The target is an Appr-1-p processing protein from Bacteria.

Target sequence: MKKINYLKGDATNPPTKGNKIITHICNDIGGWGKGFVVAISKKWKQPEKEYREWFKSNENFKLGEIQIVQVETDIWVCNMIAQHKIMTSSNGVPPIRYDALEECLEKLTHKALKLNAEVHMPRIGCGLAGGKWEEIEPIIEKTLLRYDVSVYVYDFE

Starting nanobody, numbered sequentially along the chain: EVQLLESGGGEVQPGGSLRLSCAASGFTFSDYISSWYRQAPGKQREWVSEIQESGTTEYAESVKGRFTISRDNAKNTLYLQMSSLRAEDTAVYYCAKFHLRRRFGPDFHWGQGTLVTVKP

In silico complex, binder last:
Amino acid sequence: MKKINYLKGDATNPPTKGNKIITHICNDIGGWGKGFVVAISKKWKQPEKEYREWFKSNENFKLGEIQIVQVETDIWVCNMIAQHKIMTSSNGVPPIRYDALEECLEKLTHKALKLNAEVHMPRIGCGLAGGKWEEIEPIIEKTLLRYDVSVYVYDFE
Amino acid sequence: EVQLLESGGGEVQPGGSLRLSCAASGFTFSDYISSWYRQAPGKQREWVSEIQESGTTEYAESVKGRFTISRDNAKNTLYLQMSSLRAEDTAVYYCAKFHLRRRFGPDFHWGQGTLVTVKP
């Protein structure tokens, strides 16, 4: 079984060759303005555009769904809806939805195998979404890594 | 127990036709995304075609208009009709199935493969 490759750097500028999918967590309310999505939009406009169109159409726009957007010949961006809203609730529940993330990563596994692609991501879910990496890492292991998809996780600096 | 068995490979002249079959046991094709992949000697495995649970089909650009994926639910069999074959279609062809099982992770399986040789 493969292990996650932890790198320092920018997940929007992966150093490897071959087909690559850059993935990140989106909310379920159509917001695109803070966090890693800013880096995506600085480099490619299409992932934000397609996410907003998806929200407006409301066709399967819900937790657990993904959207794959090709941005270069060998690079795709995957928008994963795995966060409910953008704020911790009054009951202290953070936006992250681990069960939705698992569904997204299952669907991403299929796409990665179809494209013969490796997956690149920041520490998804650990910032504004309020998630814990010790909960997220096992989900990556039982989905992507279980099926021999190479995974790269990027830490800032 | 899930098993996939491909058949129908062989040698053919350029421009010829072959029909590949994939017999399944342990699951029903209509419940899964079912796919054909191929791997030429010394190359990475590449996706060829798929048929979704809904019956929606999709093809790689290199085979559009020449290959047709289909399934027969009564026989629990996936097919790939190949026509206008070219030398670059020479490969081992694999049947694959994929089912998202939310509680247990993805369920992805390959068959053993069947060799297609298009003679120069």

All structures and binding effects here are computed estimates that only experiments could confirm.

The first mutant changes the binder's glutamate 50 to tyrosine and phenylalanine 98 to arginine. Glu50, in CDR2, hydrogen-bonds to target His110 and forms a salt bridge with target Lys114, while Phe98, in CDR3, rests against the same histidine. What follows for predicted binding is severe impairment relative to the starting design. No reliable bound arrangement emerges. Removing an acid and adding a base near a target lysine probably spoils the charge match.

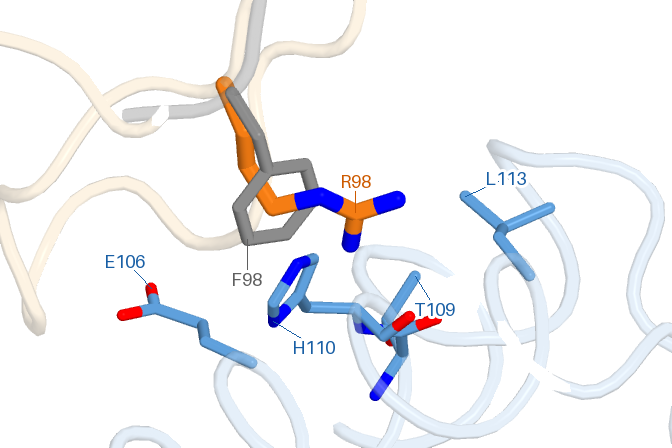
Phenylalanine 98 to arginine, overlaid on the earlier pose, with the old side chain gray, the new one orange, and target Glu106, Thr109, His110 and Leu113 blue. These views use one predicted model apiece and draw its polar contacts as dashes; the text follows the consensus of the predictions, so the two can differ.

The second mutant changes phenylalanine 98 to serine and phenylalanine 108 to methionine. Both rings belong to CDR3, the first lying on target His110 and the second on target Leu113 and Tyr147. The modelled interface is plausibly far less stable than that of the starting design. The binder's placement becomes uncertain, perhaps because a small, polar serine cannot cover the surface that a ring does.

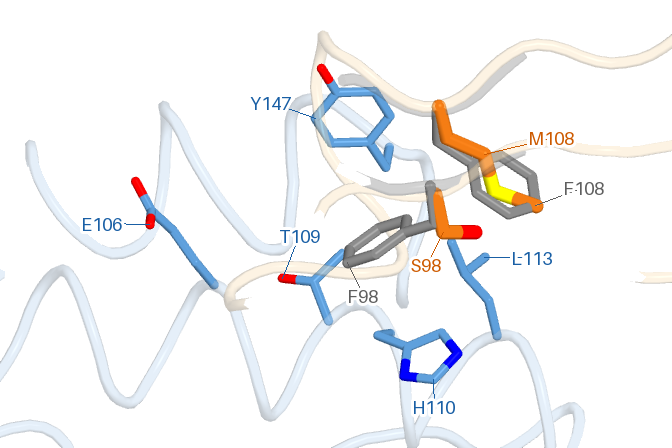
Phenylalanine 98 to serine and phenylalanine 108 to methionine, overlaid on the earlier pose near target His110, Leu113 and Tyr147.

Next come phenylalanine 98 to asparagine and arginine 101 to glutamine, replacing the ring on target His110 and a CDR3 residue that only grazes target Glu106. Upon these mutations, the complex is predicted to form less readily. The new contacts cannot be assigned, but loss of the ring is the likelier cause, since the arginine makes so little contact.

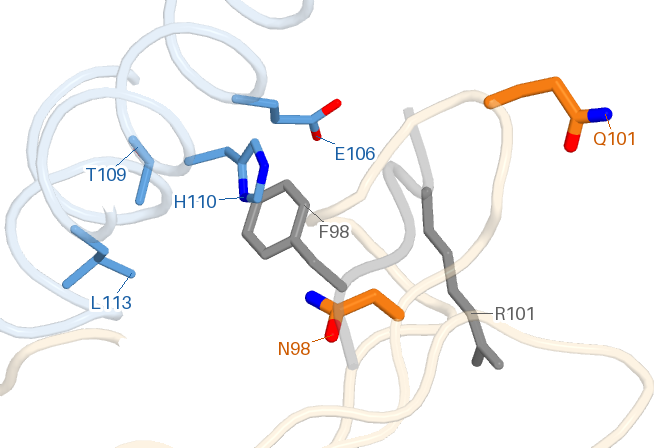
Phenylalanine 98 to asparagine and arginine 101 to glutamine, with target Glu106, His110 and Leu113.

The binder is now changed by glutamate 50 to aspartate, phenylalanine 98 to leucine, phenylalanine 104 to tyrosine and phenylalanine 108 to glutamate. Phe104, in CDR3, has no lasting contact, while the others together meet target His110, Leu113, Lys114 and Tyr147. What follows for computed binding is a large impairment, with no dependable pose. A shorter acid may reach its partners poorly, and a charge at 108 would face a largely nonpolar patch.

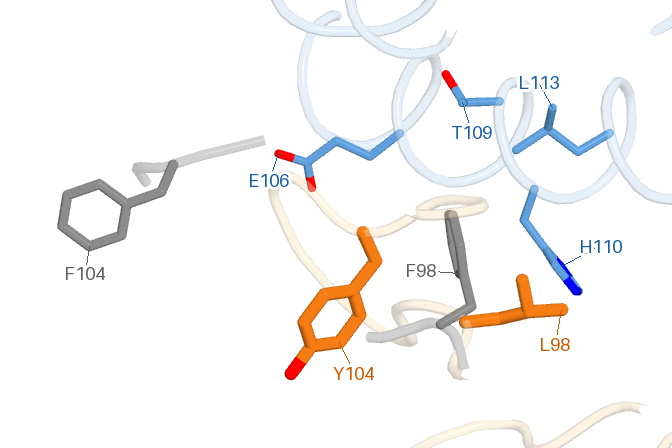
Phenylalanine 104 to tyrosine and phenylalanine 98 to leucine, overlaid on the earlier pose near target Glu106, His110 and Leu113.

Consider glutamate 53 to arginine, phenylalanine 98 to tryptophan, aspartate 107 to serine and phenylalanine 108 to valine. Glu53 in CDR2 has no regular partner, Asp107 in CDR3 brushes target Tyr147, and the rings cover target His110, Leu113 and Tyr147. The predicted interface is plausibly much less stable, and its geometry is unresolved. Tryptophan may be too bulky at 98, although the accompanying mutations could equally be responsible.

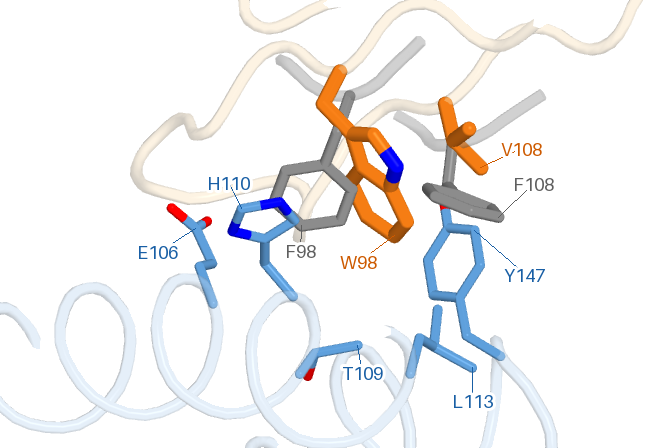
Phenylalanine 98 to tryptophan and phenylalanine 108 to valine, with target His110, Leu113 and Tyr147.

Another CDR3 mutant changes glycine 105 to proline and proline 106 to alanine. The Gly105 backbone hydrogen-bonds to target Glu106. Pro106 nestles against target Glu106, Thr109, Thr143 and Tyr147, with a backbone hydrogen bond to the tyrosine. Upon these mutations, the complex is expected to form about as readily, and the starting design remains the running best. Pro105 only skims target Glu106, but Ala106 lies against it and takes over the backbone bond, which may offset the lost contacts.

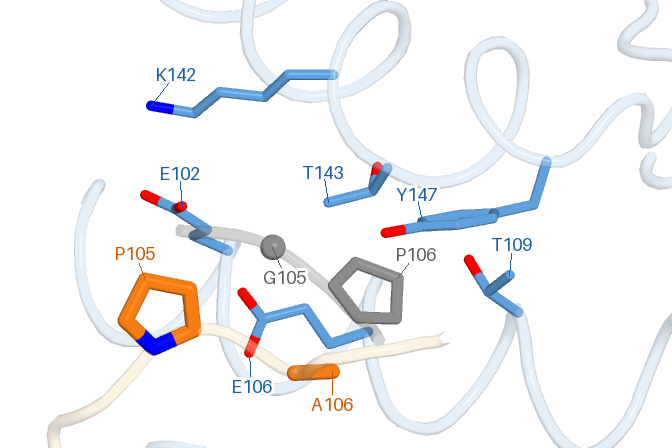
Glycine 105 to proline and proline 106 to alanine, with target Glu106, Thr109, Thr143 and Tyr147.

The next mutant pairs glutamate 50 to tyrosine with glycine 105 to lysine. The acid holds target His110 and Lys114, and the glycine backbone bonds to target Glu106. The predicted consequence for binding is a large impairment. No trustworthy pose results. Both mutants carrying Tyr50 fare badly, suggesting that the acid matters, though neither tests it alone.

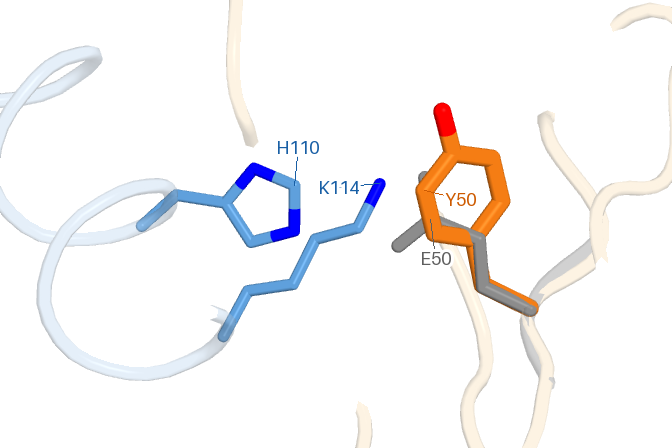
Glutamate 50 to tyrosine, overlaid on the earlier pose beside target His110 and Lys114.

Now take isoleucine 33 to leucine in CDR1, with leucine 100 to isoleucine, proline 106 to leucine and phenylalanine 108 to isoleucine in CDR3. Ile33 touches target His110, Leu100 meets target Glu106 and Lys107, Pro106 spans target Glu106, Thr109, Thr143 and Tyr147, and Phe108 covers target Leu113 and Tyr147. The modelled interface is plausibly far more stable, and this mutant becomes the running best.

Leu33 stays on target His110, which Ile100 now also reaches. Leu106 makes backbone hydrogen bonds to target Glu106 and Tyr147; unlike proline, leucine has an amide hydrogen to donate. Ile108 keeps target Tyr147, while the binder's framework Tyr37 and its Phe98 take over target Leu113. A closer nonpolar fit probably contributes, but no single mutation can claim the gain.

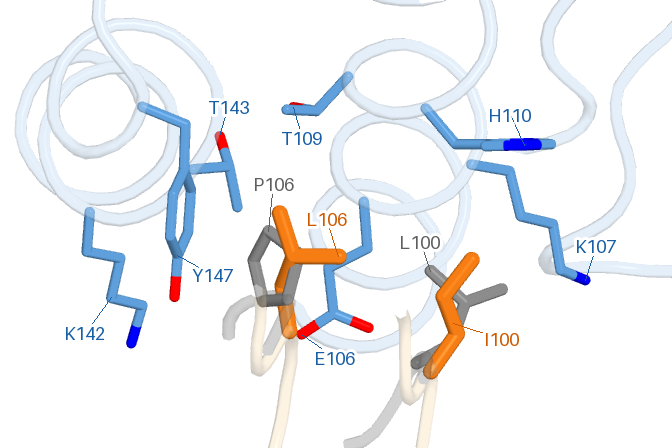
Proline 106 to leucine and leucine 100 to isoleucine, with target Glu106, Lys107, His110 and Tyr147.

On this new background come phenylalanine 29 to valine and aspartate 107 to serine. Phe29, in CDR1, has no persistent target contact, and Asp107 grazes target Tyr147. Upon these mutations, the complex is predicted to form less readily. Val29 is likewise unengaged and Ser107 still grazes the tyrosine, so the contacts do not explain the decline.

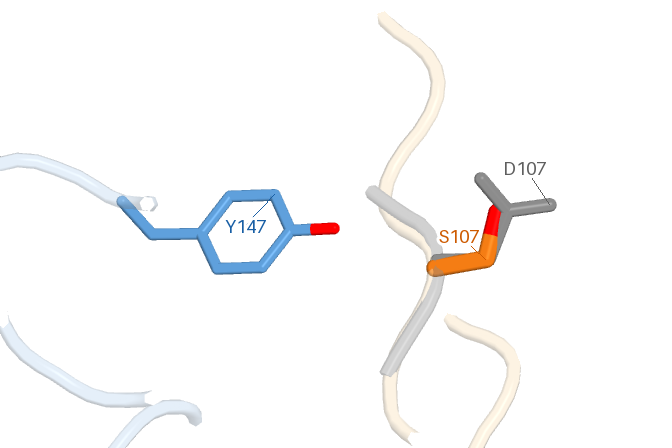
Aspartate 107 to serine, beside target Tyr147.

The binder is next changed by phenylalanine 98 to glutamate, arginine 102 to glycine, leucine 106 to glutamate and aspartate 107 to asparagine. Phe98 covers target His110 and Leu113, and Leu106 sits against target Glu106, Thr109 and Tyr147. Arg102 and Asp107 lightly touch target Glu103 and Tyr147, respectively. What follows for predicted binding is severe impairment, without a credible pose. The new acids are probably costly to bury and may repel target Glu106.

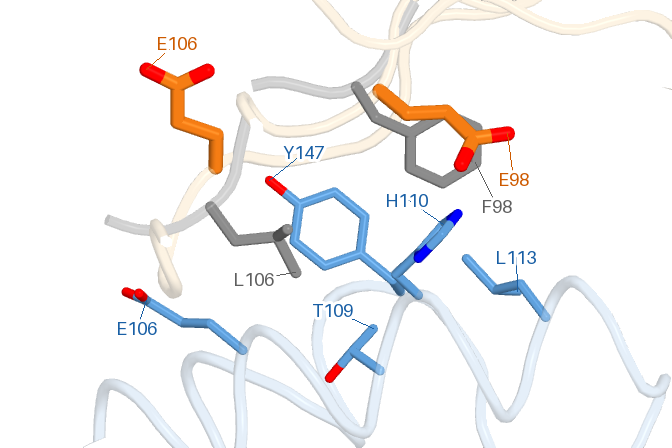
Leucine 106 to glutamate and phenylalanine 98 to glutamate, overlaid on the earlier pose near target Glu106, His110, Leu113 and Tyr147.

Aspartate 107 to serine returns with threonine 57 to isoleucine. Thr57, in CDR2, has no stable partner, and Asp107 just reaches target Tyr147. The computed interface is plausibly as stable as before, so the running best is kept. Contacts at both positions are unchanged. Ser107 appears tolerated, which points to Val29 in the earlier decline, perhaps through poorer support of CDR1.

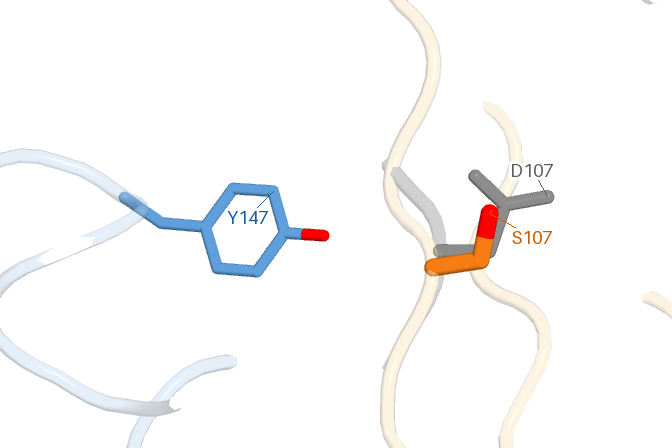
Aspartate 107 to serine, with target Tyr147.

The following mutant combines glutamate 58 to arginine, isoleucine 100 to threonine, arginine 101 to asparagine and glycine 105 to methionine. Glu58, in CDR2, forms a salt bridge with target Lys114, Ile100 lies across target Glu106, Lys107 and His110, and the other two skim target Glu106. The complex is expected to form far less readily. Its arrangement is uncertain, but charge reversal beside the lysine and reduced nonpolar surface at 100 are both reasonable suspects.

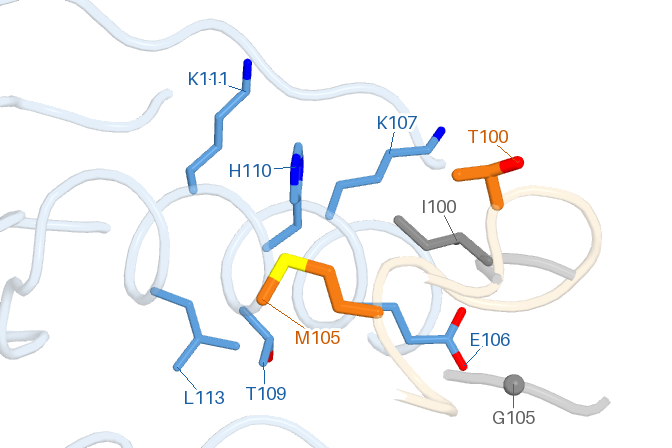
Isoleucine 100 to threonine and glycine 105 to methionine, overlaid on the earlier pose near target Glu106, Lys107 and His110.

Glutamate 58 to aspartate and leucine 106 to valine each remove one carbon. Glu58 pairs with target Lys114, while Leu106 contacts target Glu106, Thr109 and Tyr147. What follows for modelled binding is a large impairment. Asp58 retains the salt bridge, but Val106 loses target Thr109, and its backbone bond to target Glu106 passes to binder Gly105. Valine's branching near the backbone may shift the loop, or the shorter acid may pair less well.

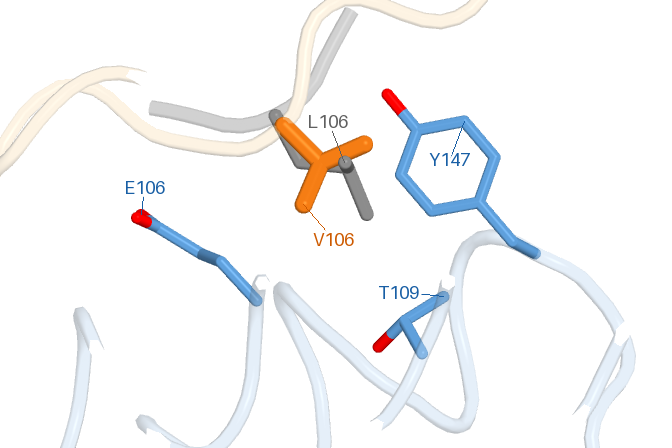
Leucine 106 to valine, with target Glu106, Thr109 and Tyr147.

Next are phenylalanine 98 to leucine, isoleucine 100 to glutamine, arginine 101 to leucine and aspartate 107 to lysine. The first two residues press on target His110 and its neighbours, while the others brush target Glu106 and Tyr147, respectively. The predicted interface is plausibly much less stable, with no well-defined pose. Disrupted packing around the histidine is a likely cause.

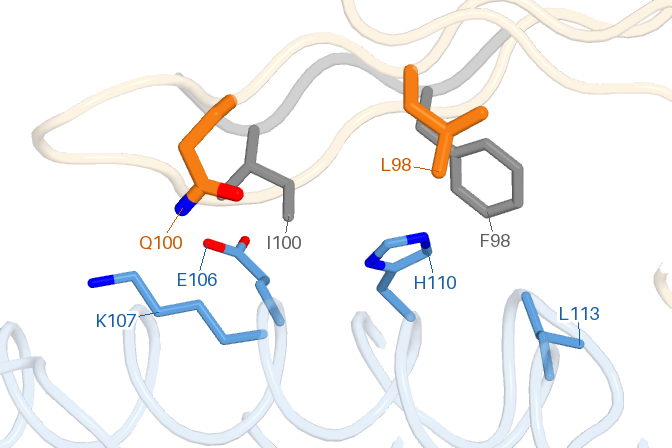
Isoleucine 100 to glutamine and phenylalanine 98 to leucine, with target Glu106, Lys107, His110 and Leu113.

Another CDR3 mutant changes histidine 99 to threonine and arginine 101 to glycine. His99 has no sustained contact, and Arg101 grazes target Glu106. Upon these mutations, the complex is predicted to form more readily, and both enter the running best. Thr99 remains unengaged, but Gly101 makes a backbone hydrogen bond to target Glu106. Target Arg146 gains a bond to the binder's Leu106 backbone and a salt bridge with its Asp107. Glycine's flexibility may let the loop settle closer, although Thr99 could also help.

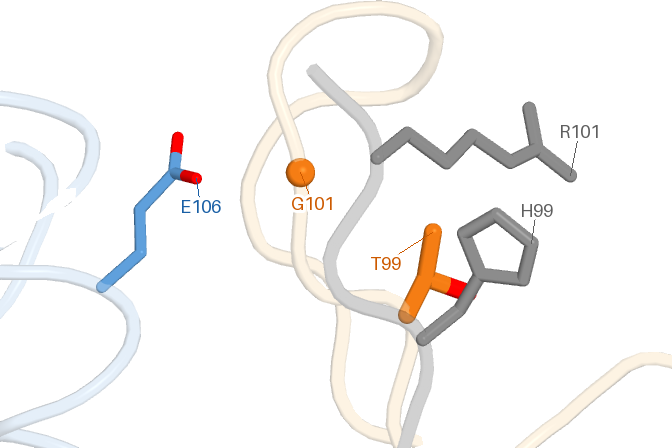
Arginine 101 to glycine and histidine 99 to threonine, with target Glu106.

This binder is then changed by isoleucine 100 to glutamine and leucine 106 to serine. Ile100 covers target Glu106, Lys107 and His110, and Leu106 fits against target Glu106, Thr109, Thr143 and Tyr147. Severe impairment of predicted binding follows, and the binder has no reliable placement. Making both side chains polar probably sacrifices too much hydrophobic packing.

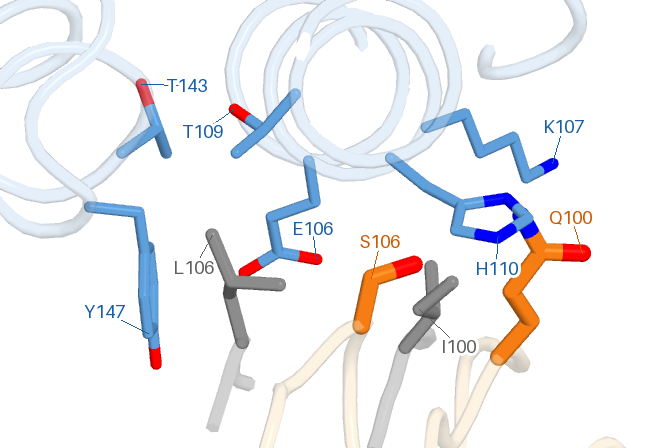
Leucine 106 to serine and isoleucine 100 to glutamine, with target Glu106, Thr109, His110 and Tyr147.

Now consider glutamate 58 to asparagine and arginine 102 to tyrosine. Glu58 pairs with target Lys114. In the running best, Arg102 lies against target Asp99 and forms a salt bridge with target Glu103. The modelled interface is plausibly far less stable. Neither new residue keeps a steady contact, and binder Glu50 loses its hydrogen bond to target His110. Neutral side chains apparently cannot replace these charge pairs, though their separate contributions are unknown.

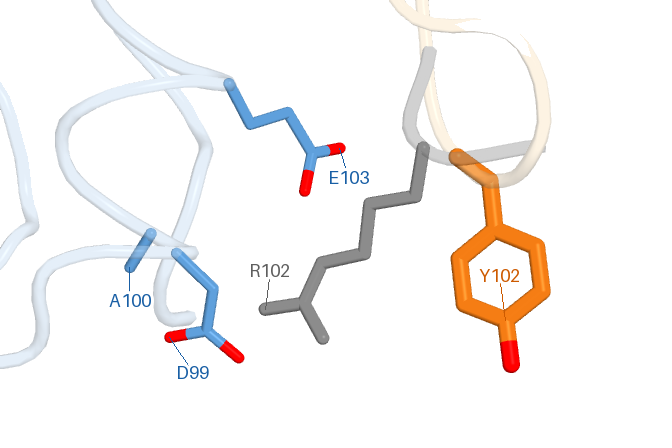
Arginine 102 to tyrosine, with target Asp99, Ala100 and Glu103.

The next mutant changes phenylalanine 104 to glutamate and aspartate 107 to serine. Phe104 has no regular partner, while Asp107 now forms a salt bridge with target Arg146 and a hydrogen bond with target Tyr147. Upon these mutations, the complex is predicted to form more readily, and both are kept. Glu104 makes no lasting contact, Ser107 only brushes the tyrosine, and binder Leu106 loses its bond to target Arg146. The contacts therefore do not explain the gain.

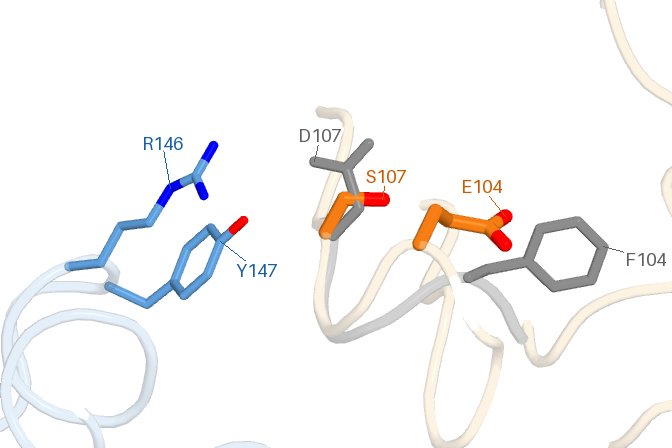
Aspartate 107 to serine and phenylalanine 104 to glutamate, with target Arg146 and Tyr147.

This mutant is the overall best, with a confidently modelled interface and far better predicted binding than the start. It carries Leu33, Thr99, Ile100, Gly101, Glu104, Leu106, Ser107 and Ile108.

Final sequence: EVQLLESGGGEVQPGGSLRLSCAASGFTFSDYLSSWYRQAPGKQREWVSEIQESGTTEYAESVKGRFTISRDNAKNTLYLQMSSLRAEDTAVYYCAKFTIGRREGLSIHWGQGTLVTVKP

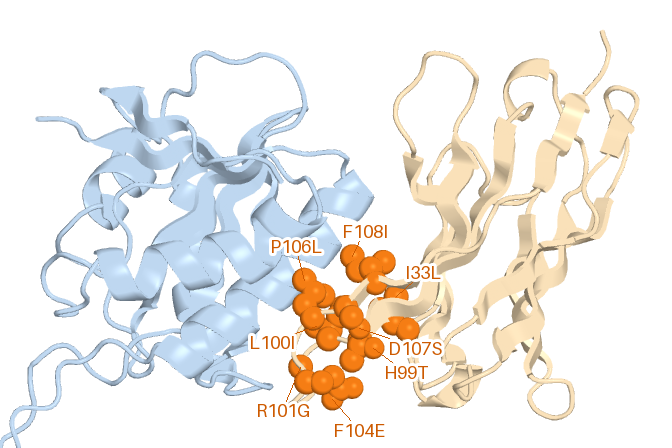
The final complex, with the target pale blue, the binder pale orange, and side chains that differ from the start as orange spheres.

The predictions favor a binder that lays nonpolar side chains along this target's helices. Binder Leu33, Phe98 and Ile100 surround target His110, binder Tyr37 and Phe98 cover target Leu113, and binder Leu106 and Ile108 meet target Tyr147. They also favor a CDR3 backbone that can hydrogen-bond to target Glu106 and Tyr147, here through Gly101, Leu106 and Ile108. Target Lys114 is best served by binder glutamates at 50 and 58 alongside framework Trp47, while framework Gln44 hydrogen-bonds to target Asn116.

The predictions argue against replacing binder Phe98, shortening or removing the acids at 50 and 58, or placing polar side chains at 100 and 106. Each of these changes appears only alongside other mutations, so the cautions rest on recurring patterns rather than isolated tests.